A phenylalanine on a helical stretch of the target offered a broad nonpolar face among lysine, glutamate and glutamine side chains. The target was a DUF5388 domain-containing protein from Lactobacillaceae, possibly one domain of it, and the binder was a nanobody. All structures and binding effects described here came from computation, not experiment.

Target sequence: MSISSLNESNKTKSKQIDGVTFDTTLRIDNHLKNFMKAMVILGYSSTQQNGLAQLQKTFFESLTESEQNTLTTQIQTLETGDANKVKSK

Starting nanobody, numbered sequentially rather than by an antibody scheme: QVQLVESGGGLVQVGGSLRLSCVVSGSTSRLIYIGWYRQAPGKRREMVADIFNYDVTSYAGSVKGRFTISRDNAKKTSYLQMNNVKPEDTGVYYCRLPPGGTYWGQGTQVTVSS

The two are predicted to dock like this:
Amino acid sequence: MSISSLNESNKTKSKQIDGVTFDTTLRIDNHLKNFMKAMVILGYSSTQQNGLAQLQKTFFESLTESEQNTLTTQIQTLETGDANKVKSK
Amino acid sequence: QVQLVESGGGLVQVGGSLRLSCVVSGSTSRLIYIGWYRQAPGKRREMVADIFNYDVTSYAGSVKGRFTISRDNAKKTSYLQMNNVKPEDTGVYYCRLPPGGTYWGQGTQVTVSS
């Protein structure tokens, strides 16, 4: 048991707001775009975005634990930044 | 600081079902990766299932079709639904998060009996 104190210590679980979600763009050339299209055509992914998510997972799994920690920390920093921008508008 | 608690283990009969939970506290943002692993006595810890951004999942071949991983980001919780369990599913089940190192808490024991 790695947790010695649960929610009883005055911390309601909060309903932490998930990060914000909005559409953005990524400019890529036709060769990489065709790779993404082929993934959908062949049934490896349901959409090109889902295909990117699967590639992200594959890359993540190829990393060492230390590299995974660094990558996820950086992603979480960017997620927090997006959430803060939405709140401060 | 991040903390992990696995729960939901216990005794289950062959062919039965069991649902495990992994609750994460101390995180301030969306969980990106959660993995479930298991270790039988005398064996190495092996990956059972994982879930990544946009609910992209993977399963070990020995559990595919029987186990389902999911998560609830609002509750910071991952679930492992174990259906049609077999004796070889017996072991201690752990969840893993990469940020802040890999935490292997005490895990939750699953024992499959006939």

In the starting model, the binder's Y33, F52 and P98 gathered around that phenylalanine, F60. The binder's CDR2 loop lay along target residues A53 to K57, while CDR3 ran from the target's E65 to Q76. Each step made one or more swaps in the running best, initially this design.

With S27D in CDR1, the complex was predicted to be more loosely bound. The serine had made no steady contact with the target, yet the aspartate variant could not be placed with confidence. No lost contact explained the result, and the swap was dropped.

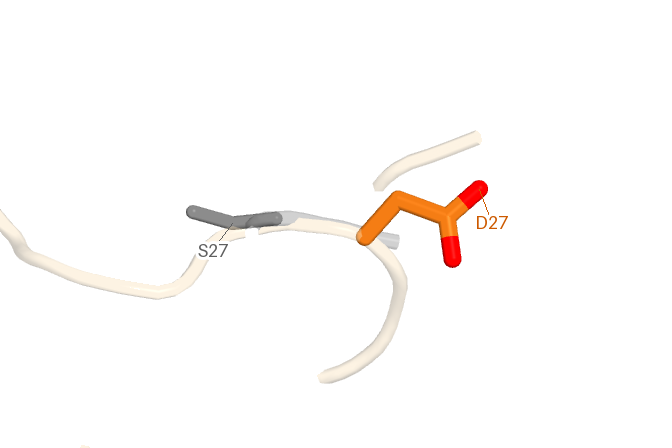
The binder's S27D swap, with no target residue near enough to draw; close-ups show old side chains in gray, new ones in orange and target residues in blue. These views use one predicted model apiece and draw its polar contacts as dashes; the text counts only contacts that most of the models share.

The next step examined T28I, also in CDR1. Predicted binding was essentially unaffected. The threonine had grazed the target's Q16, whereas the isoleucine rested against its Q76 in a shifted pose. The binder's I32 meanwhile left the target's T72, so one contact may have paid for another. The running best stood.

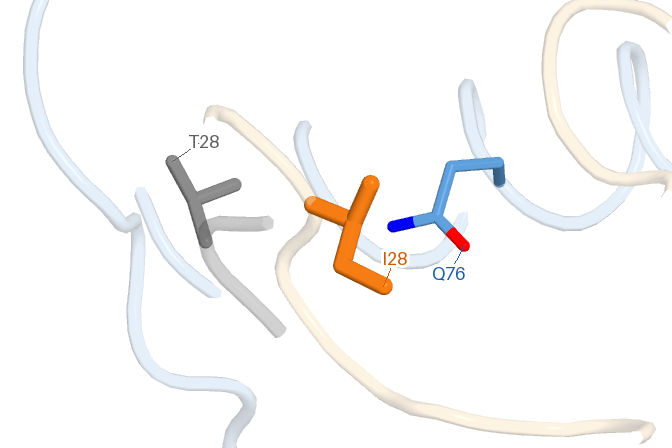
T28I beside the target's Q76, with the old binder laid onto the new pose.

Owing to Y54Q and V56I in CDR2 and G101Y in CDR3, the modelled interaction was undermined. The tyrosine had covered the target's A53, the valine had nestled among its A53, Q54 and K57, and the glycine had brushed its N69. No reliable pose emerged, and no single swap could be blamed. None was kept.

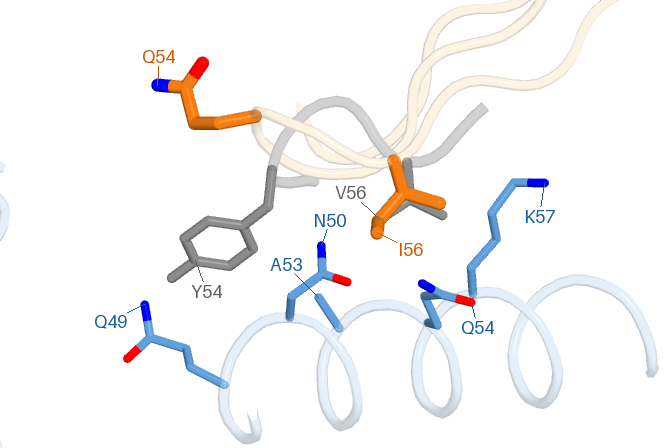
V56I and Y54Q near the target's Q49, A53, Q54 and K57.

With S58D in CDR2 and G100S in CDR3, the model suggested looser binding and left the pose uncertain. The serine had hydrogen-bonded to the target's K57, and the glycine had only skimmed its N69. Aspartate might seem a natural partner for lysine, but the target's E61 was also close and may have repelled it. The pair was discarded.

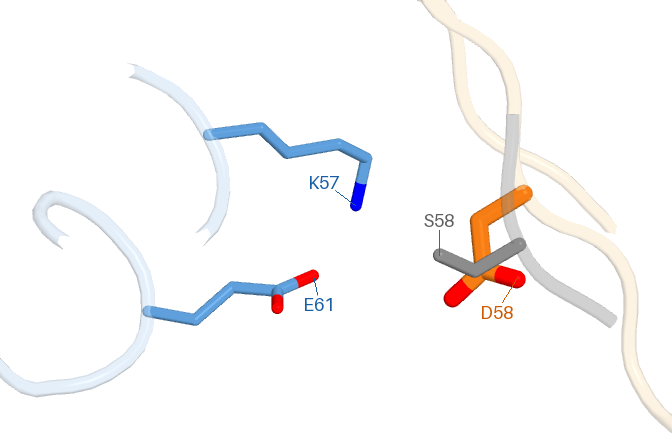
S58D with the target's K57 and E61.

Here N53M and V56W, both in CDR2, were examined. Expected binding was diminished. The asparagine had lightly touched the target's A53 and Q56, and the valine had sat directly against the helix. Two larger side chains may have crowded that spot, although no dependable pose was available to show it. Neither was retained.

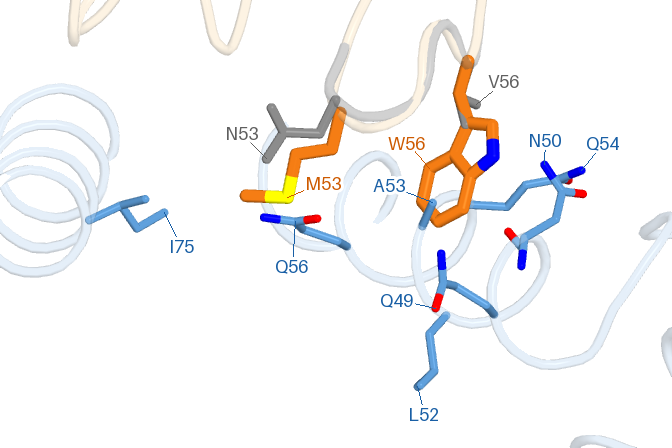
V56W and N53M near the target's A53, Q54 and Q56, with the variant laid onto the earlier pose.

Due to D50N and N53A in CDR2, the predicted interaction was weakened. The aspartate had lain near a like charge, the target's E61, so neutralizing it looked chemically reasonable. Yet with the asparagine beside the target's Q56 also trimmed away, the binder found no convincing placement. Any relief from repulsion did not show, and both swaps were dropped.

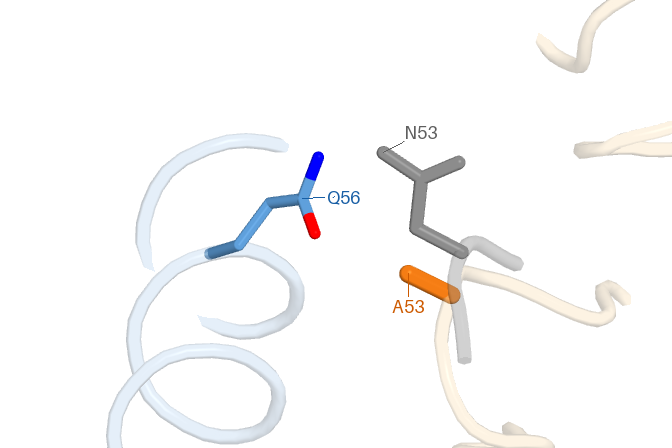
N53A beside the target's Q56.

With T102Y in CDR3, the complex seemed more loosely bound in the model, and its arrangement was doubtful. The threonine had only just reached the target's E65. That faint contact explained little, though a bulky ring may have fitted poorly beside the glutamate. The threonine stayed.

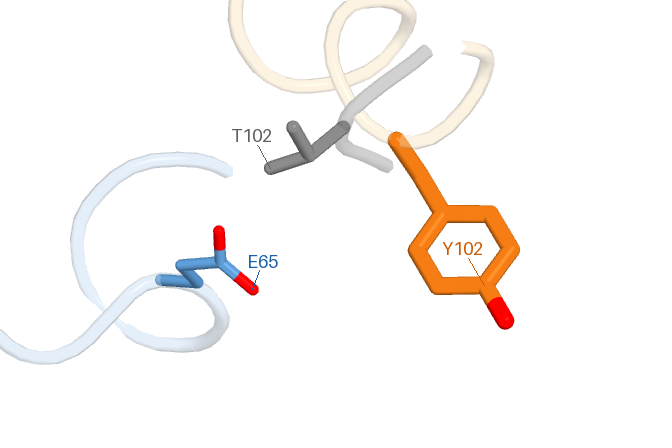
T102Y near the target's E65, with the variant laid onto the earlier pose.

The following step combined Y33A in CDR1 with V56T in CDR2. Computed binding fell, and no trustworthy pose remained. Alanine removed a ring that had leaned on the target's F60, while threonine put a hydroxyl where valine had met its A53, Q54 and K57. Either loss of nonpolar surface could have mattered, and the pair was set aside.

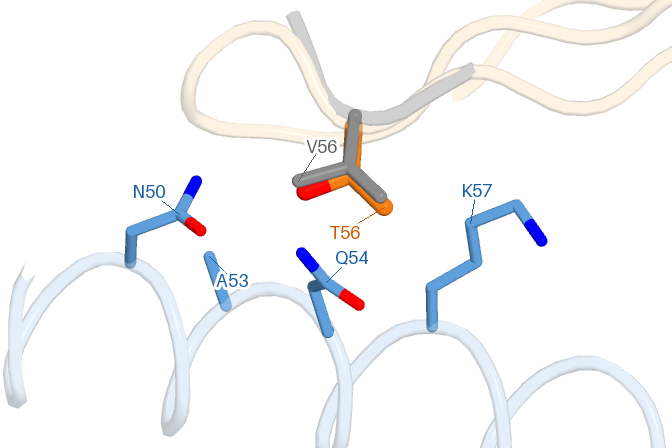
V56T near the target's A53, Q54 and K57, with the variant laid onto the earlier pose.

Under Y54L and V56E in CDR2, the predicted strength of the interaction was largely undisturbed. Leucine took over the tyrosine's contact with the target's A53. Glutamate gave up the valine's contact with the target's Q54, but still lay along A53 and K57 and hydrogen-bonded to Q56. The pose shifted, and the binder's R96 moved a hydrogen bond from the target's Q68 to N69. This apparently even trade was not adopted.

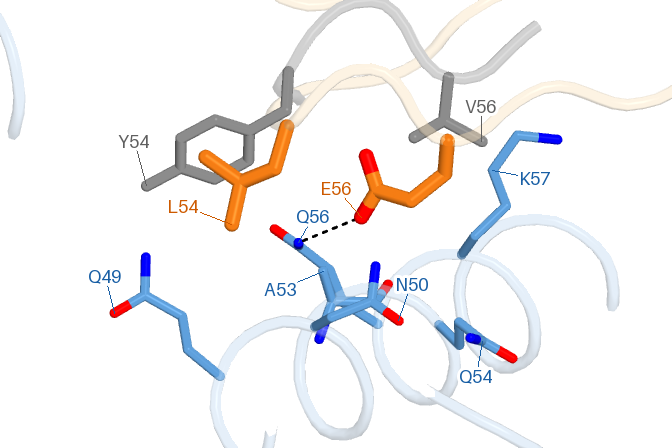
V56E and Y54L with the target's A53, Q54, Q56 and K57.

With V56D alone, the complex was expected to be more loosely bound, and it lacked a credible pose. Aspartate carries the same charge as the glutamate just tolerated, but is one methylene shorter. It may have been unable to lie along the target's A53 and K57 while holding its charge clear, although the glutamate had also been accompanied by Y54L. Valine remained.

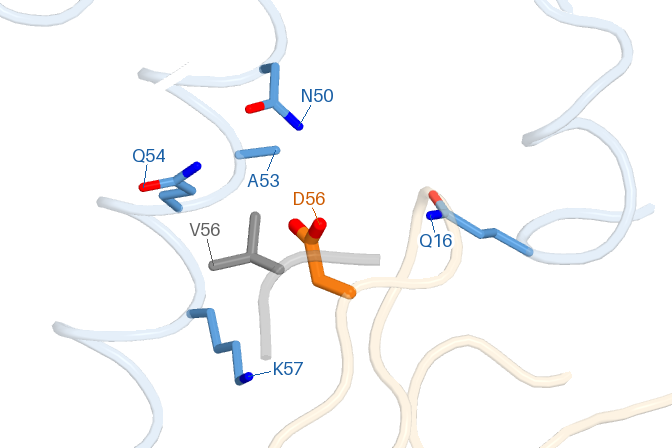
V56D near the target's A53, Q54 and K57.

Here R30A in CDR1 and R96N in CDR3 were examined. Predicted binding was reduced, with no settled pose. The binder's R30 had merely grazed the target's T21 and Q76, but R96 had formed a salt bridge with its E65 and a hydrogen bond to its Q68. Losing that charge pair was the likelier cause, though it was not isolated. Both arginines stayed.

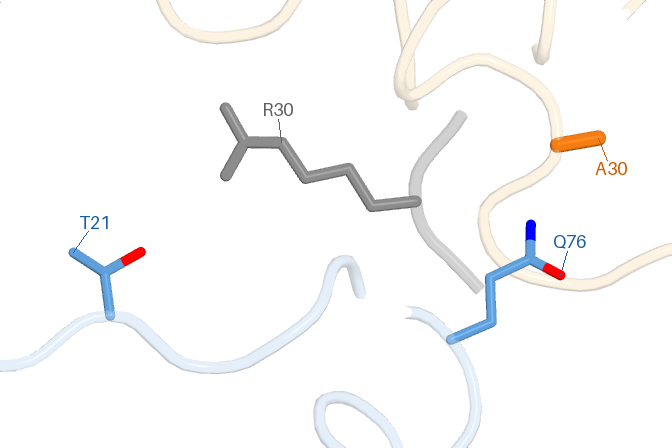
R30A near the target's T21 and Q76, with the variant laid onto the earlier pose.

Due to P99Q in CDR3, the modelled interaction was greatly reinforced. Proline had rested on the target's T72 and Q76, and glutamine kept only the T72 contact. The pose shifted, however, and the neighboring backbone formed new hydrogen bonds, from the binder's P98 to the target's T72 and from G100 and G101 to the target's N69. Removing the rigid proline ring probably let the loop settle against the helix. This became the running best.

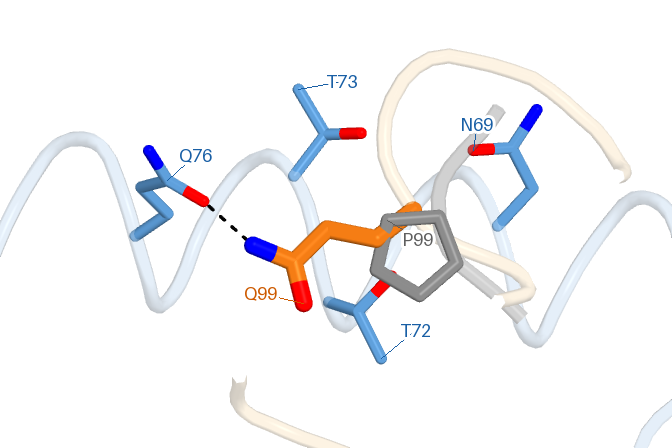
P99Q with the target's N69, T72, T73 and Q76.

With S29R in CDR1 and P98I in CDR3, the complex was predicted to be more tightly bound. The serine had brushed the target's Q76, whereas arginine reached the backbone of its I17. Isoleucine lay against the target's F60 and Q68 in place of the proline's backbone bond to T72. The binder's K76 gained a salt bridge with the target's D18, G100 switched its backbone bond to the target's T72, and T102 bonded to the target's N69. The binder's R96 lost its bond to Q68, and Q99 drew back from T72. Both swaps were carried forward, sharing the credit.

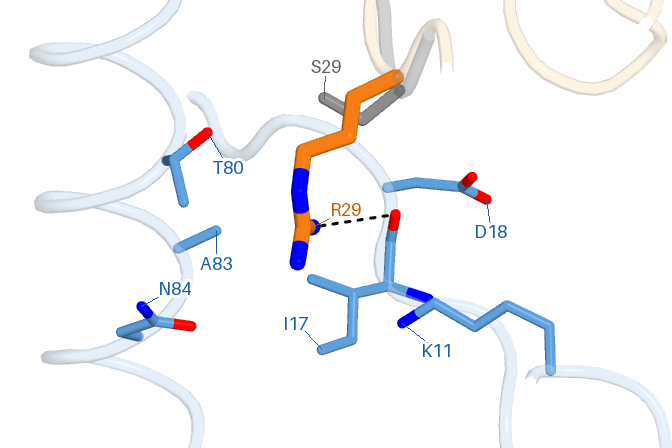
S29R near the target's I17 and D18, with the old binder laid onto the new pose.

The next step examined R29A in CDR1. Computed binding was about the same. Alanine gave up the hydrogen bond to the backbone of the target's I17 and sat against its Q76 instead. The long side chain thus appeared dispensable in this setting, hinting that P98I had mattered more in the preceding gain. The running best kept its arginine.

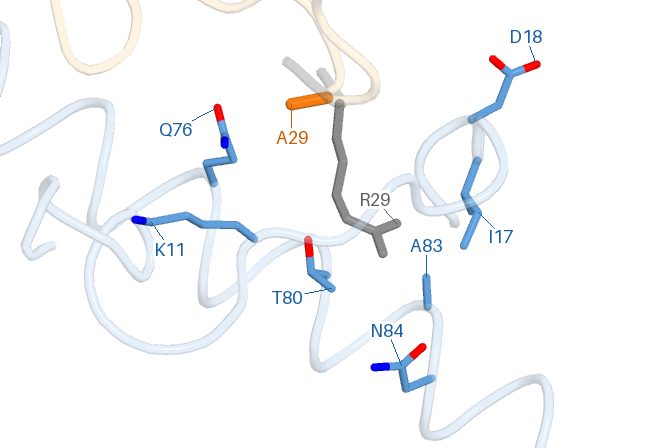
R29A with the target's I17, D18 and Q76.

Owing to Q99R in CDR3, the predicted interaction was undermined. Like the glutamine, arginine made only glancing contacts around the target's T72. The binder's I98 gained contact with the target's N69, but G100 lost its bond to T72, and T102 lost its hold on E65 and N69. The longer, charged side chain may have unsettled the loop, and it was not kept.

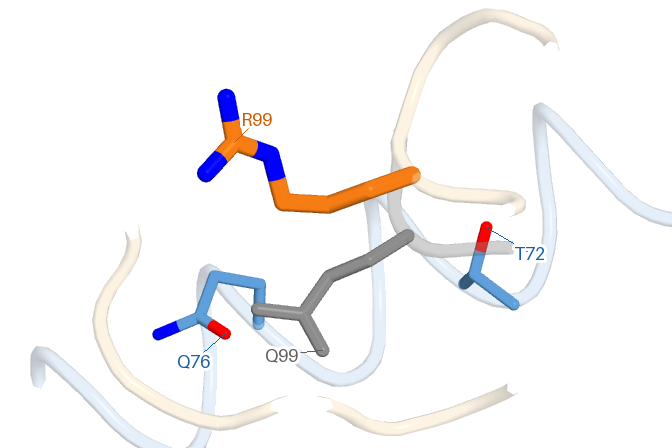
Q99R beside the target's T72 and Q76.

With Q99S, G100A and G101S in CDR3, the complex seemed more tightly bound in the model. Where glutamine had made only light contact, S99 hydrogen-bonded to the target's Q76 and, through its backbone, to N69. A100 lost the glycine's bond to the target's T72, and S101 still only skimmed N69. The binder's R29 gained a bond to the target's Q76, while K76 lost its salt bridge with D18. Replacing two glycines may also have steadied the loop. All three swaps entered the running best, their contributions unresolved.

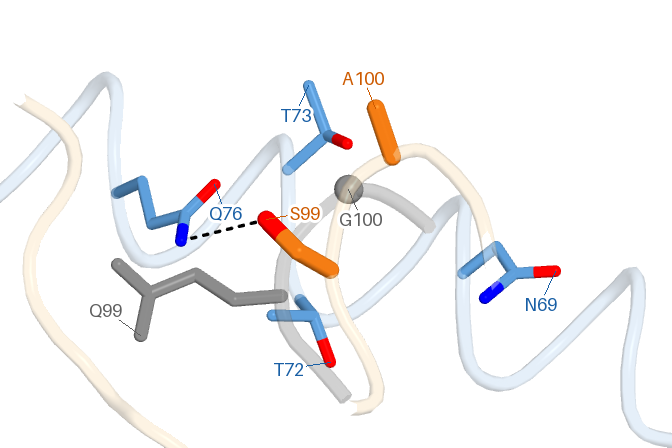
Q99S and G100A with the target's N69, T72, T73 and Q76.

Here R29A in CDR1 was examined together with T102S in CDR3. Predicted binding was sharply diminished. Alanine still touched the target's Q76 but could not hydrogen-bond to it. Serine kept the threonine's bond to the target's E65 but lost the packing there and the bond to N69, and the binder's S99 also let go of N69. The earlier tolerance of R29A pointed toward T102S, but the arginine had since changed partners, so either could have contributed. Both were rejected.

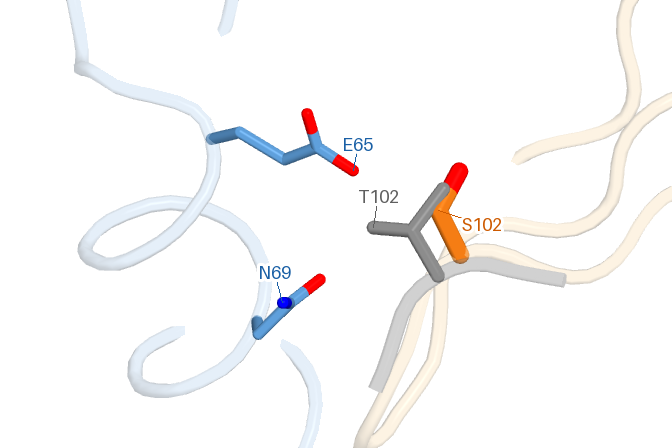
T102S beside the target's E65 and N69.

Due to S27Y in CDR1 and I98P in CDR3, the modelled interaction was severely undermined. Tyrosine bonded to the target's Q76, which the serine had not reached, but proline only grazed F60, where isoleucine had fitted against both F60 and Q68. The binder's S58 and R96 gained bonds to the target's E61 and Q68, respectively. However, R29 lost its bond to the target's Q76, and R30 and I32 lost contact with E79 and T72. The new hydrogen bonds apparently could not make up for these losses, and neither swap was kept.

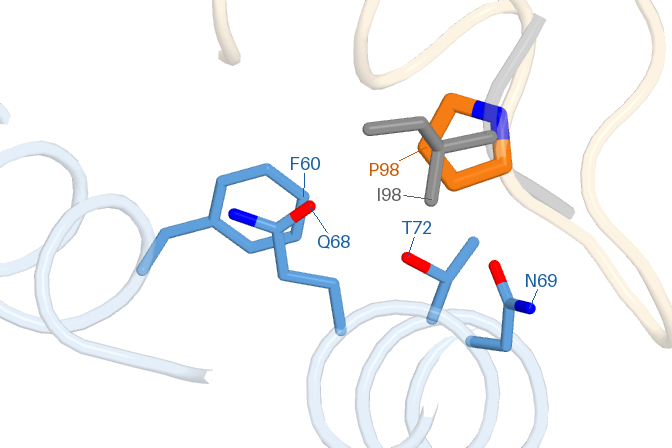
I98P with the target's F60, Q68, N69 and T72.

The best design overall carried S29R, P98I, P99S, G100A and G101S. It had a confidently modelled interface and was predicted to bind far better than the start.

Its sequence was: QVQLVESGGGLVQVGGSLRLSCVVSGSTRRLIYIGWYRQAPGKRREMVADIFNYDVTSYAGSVKGRFTISRDNAKKTSYLQMNNVKPEDTGVYYCRLISASTYWGQGTQVTVSS

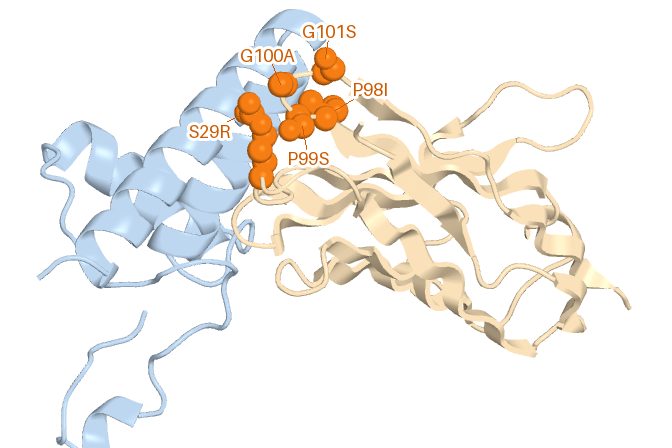
The whole final complex, with the target in pale blue, the binder in pale orange and side chains that differ from the start as orange spheres.

The predictions favored a binder that covered the target's F60 with aromatic and aliphatic side chains, here Y33, F52 and I98, and laid the nonpolar I32 against the target's T72, I75 and Q76. Along the target's A53 to K57, nothing tried improved on the binder's Y54, compact V56 and hydrogen-bonding S58. Polar partners completed the fit: the binder's R96 and T102 at the target's E65, S99 and T102 at N69, R29 and S99 at Q76, and R30 at D18. The binder's D50 paired with the target's K57 despite lying near E61.

The clearest preference was for removing proline from binder position 99, where glutamine or serine apparently let the CDR3 backbone bond to the helix. The predictions disfavored arginine there, aspartate at 27 or 56, and tyrosine at 102. With less certainty, because the swaps came in pairs, they also argued against proline at 98 and against shortening Y33, R96 or T102.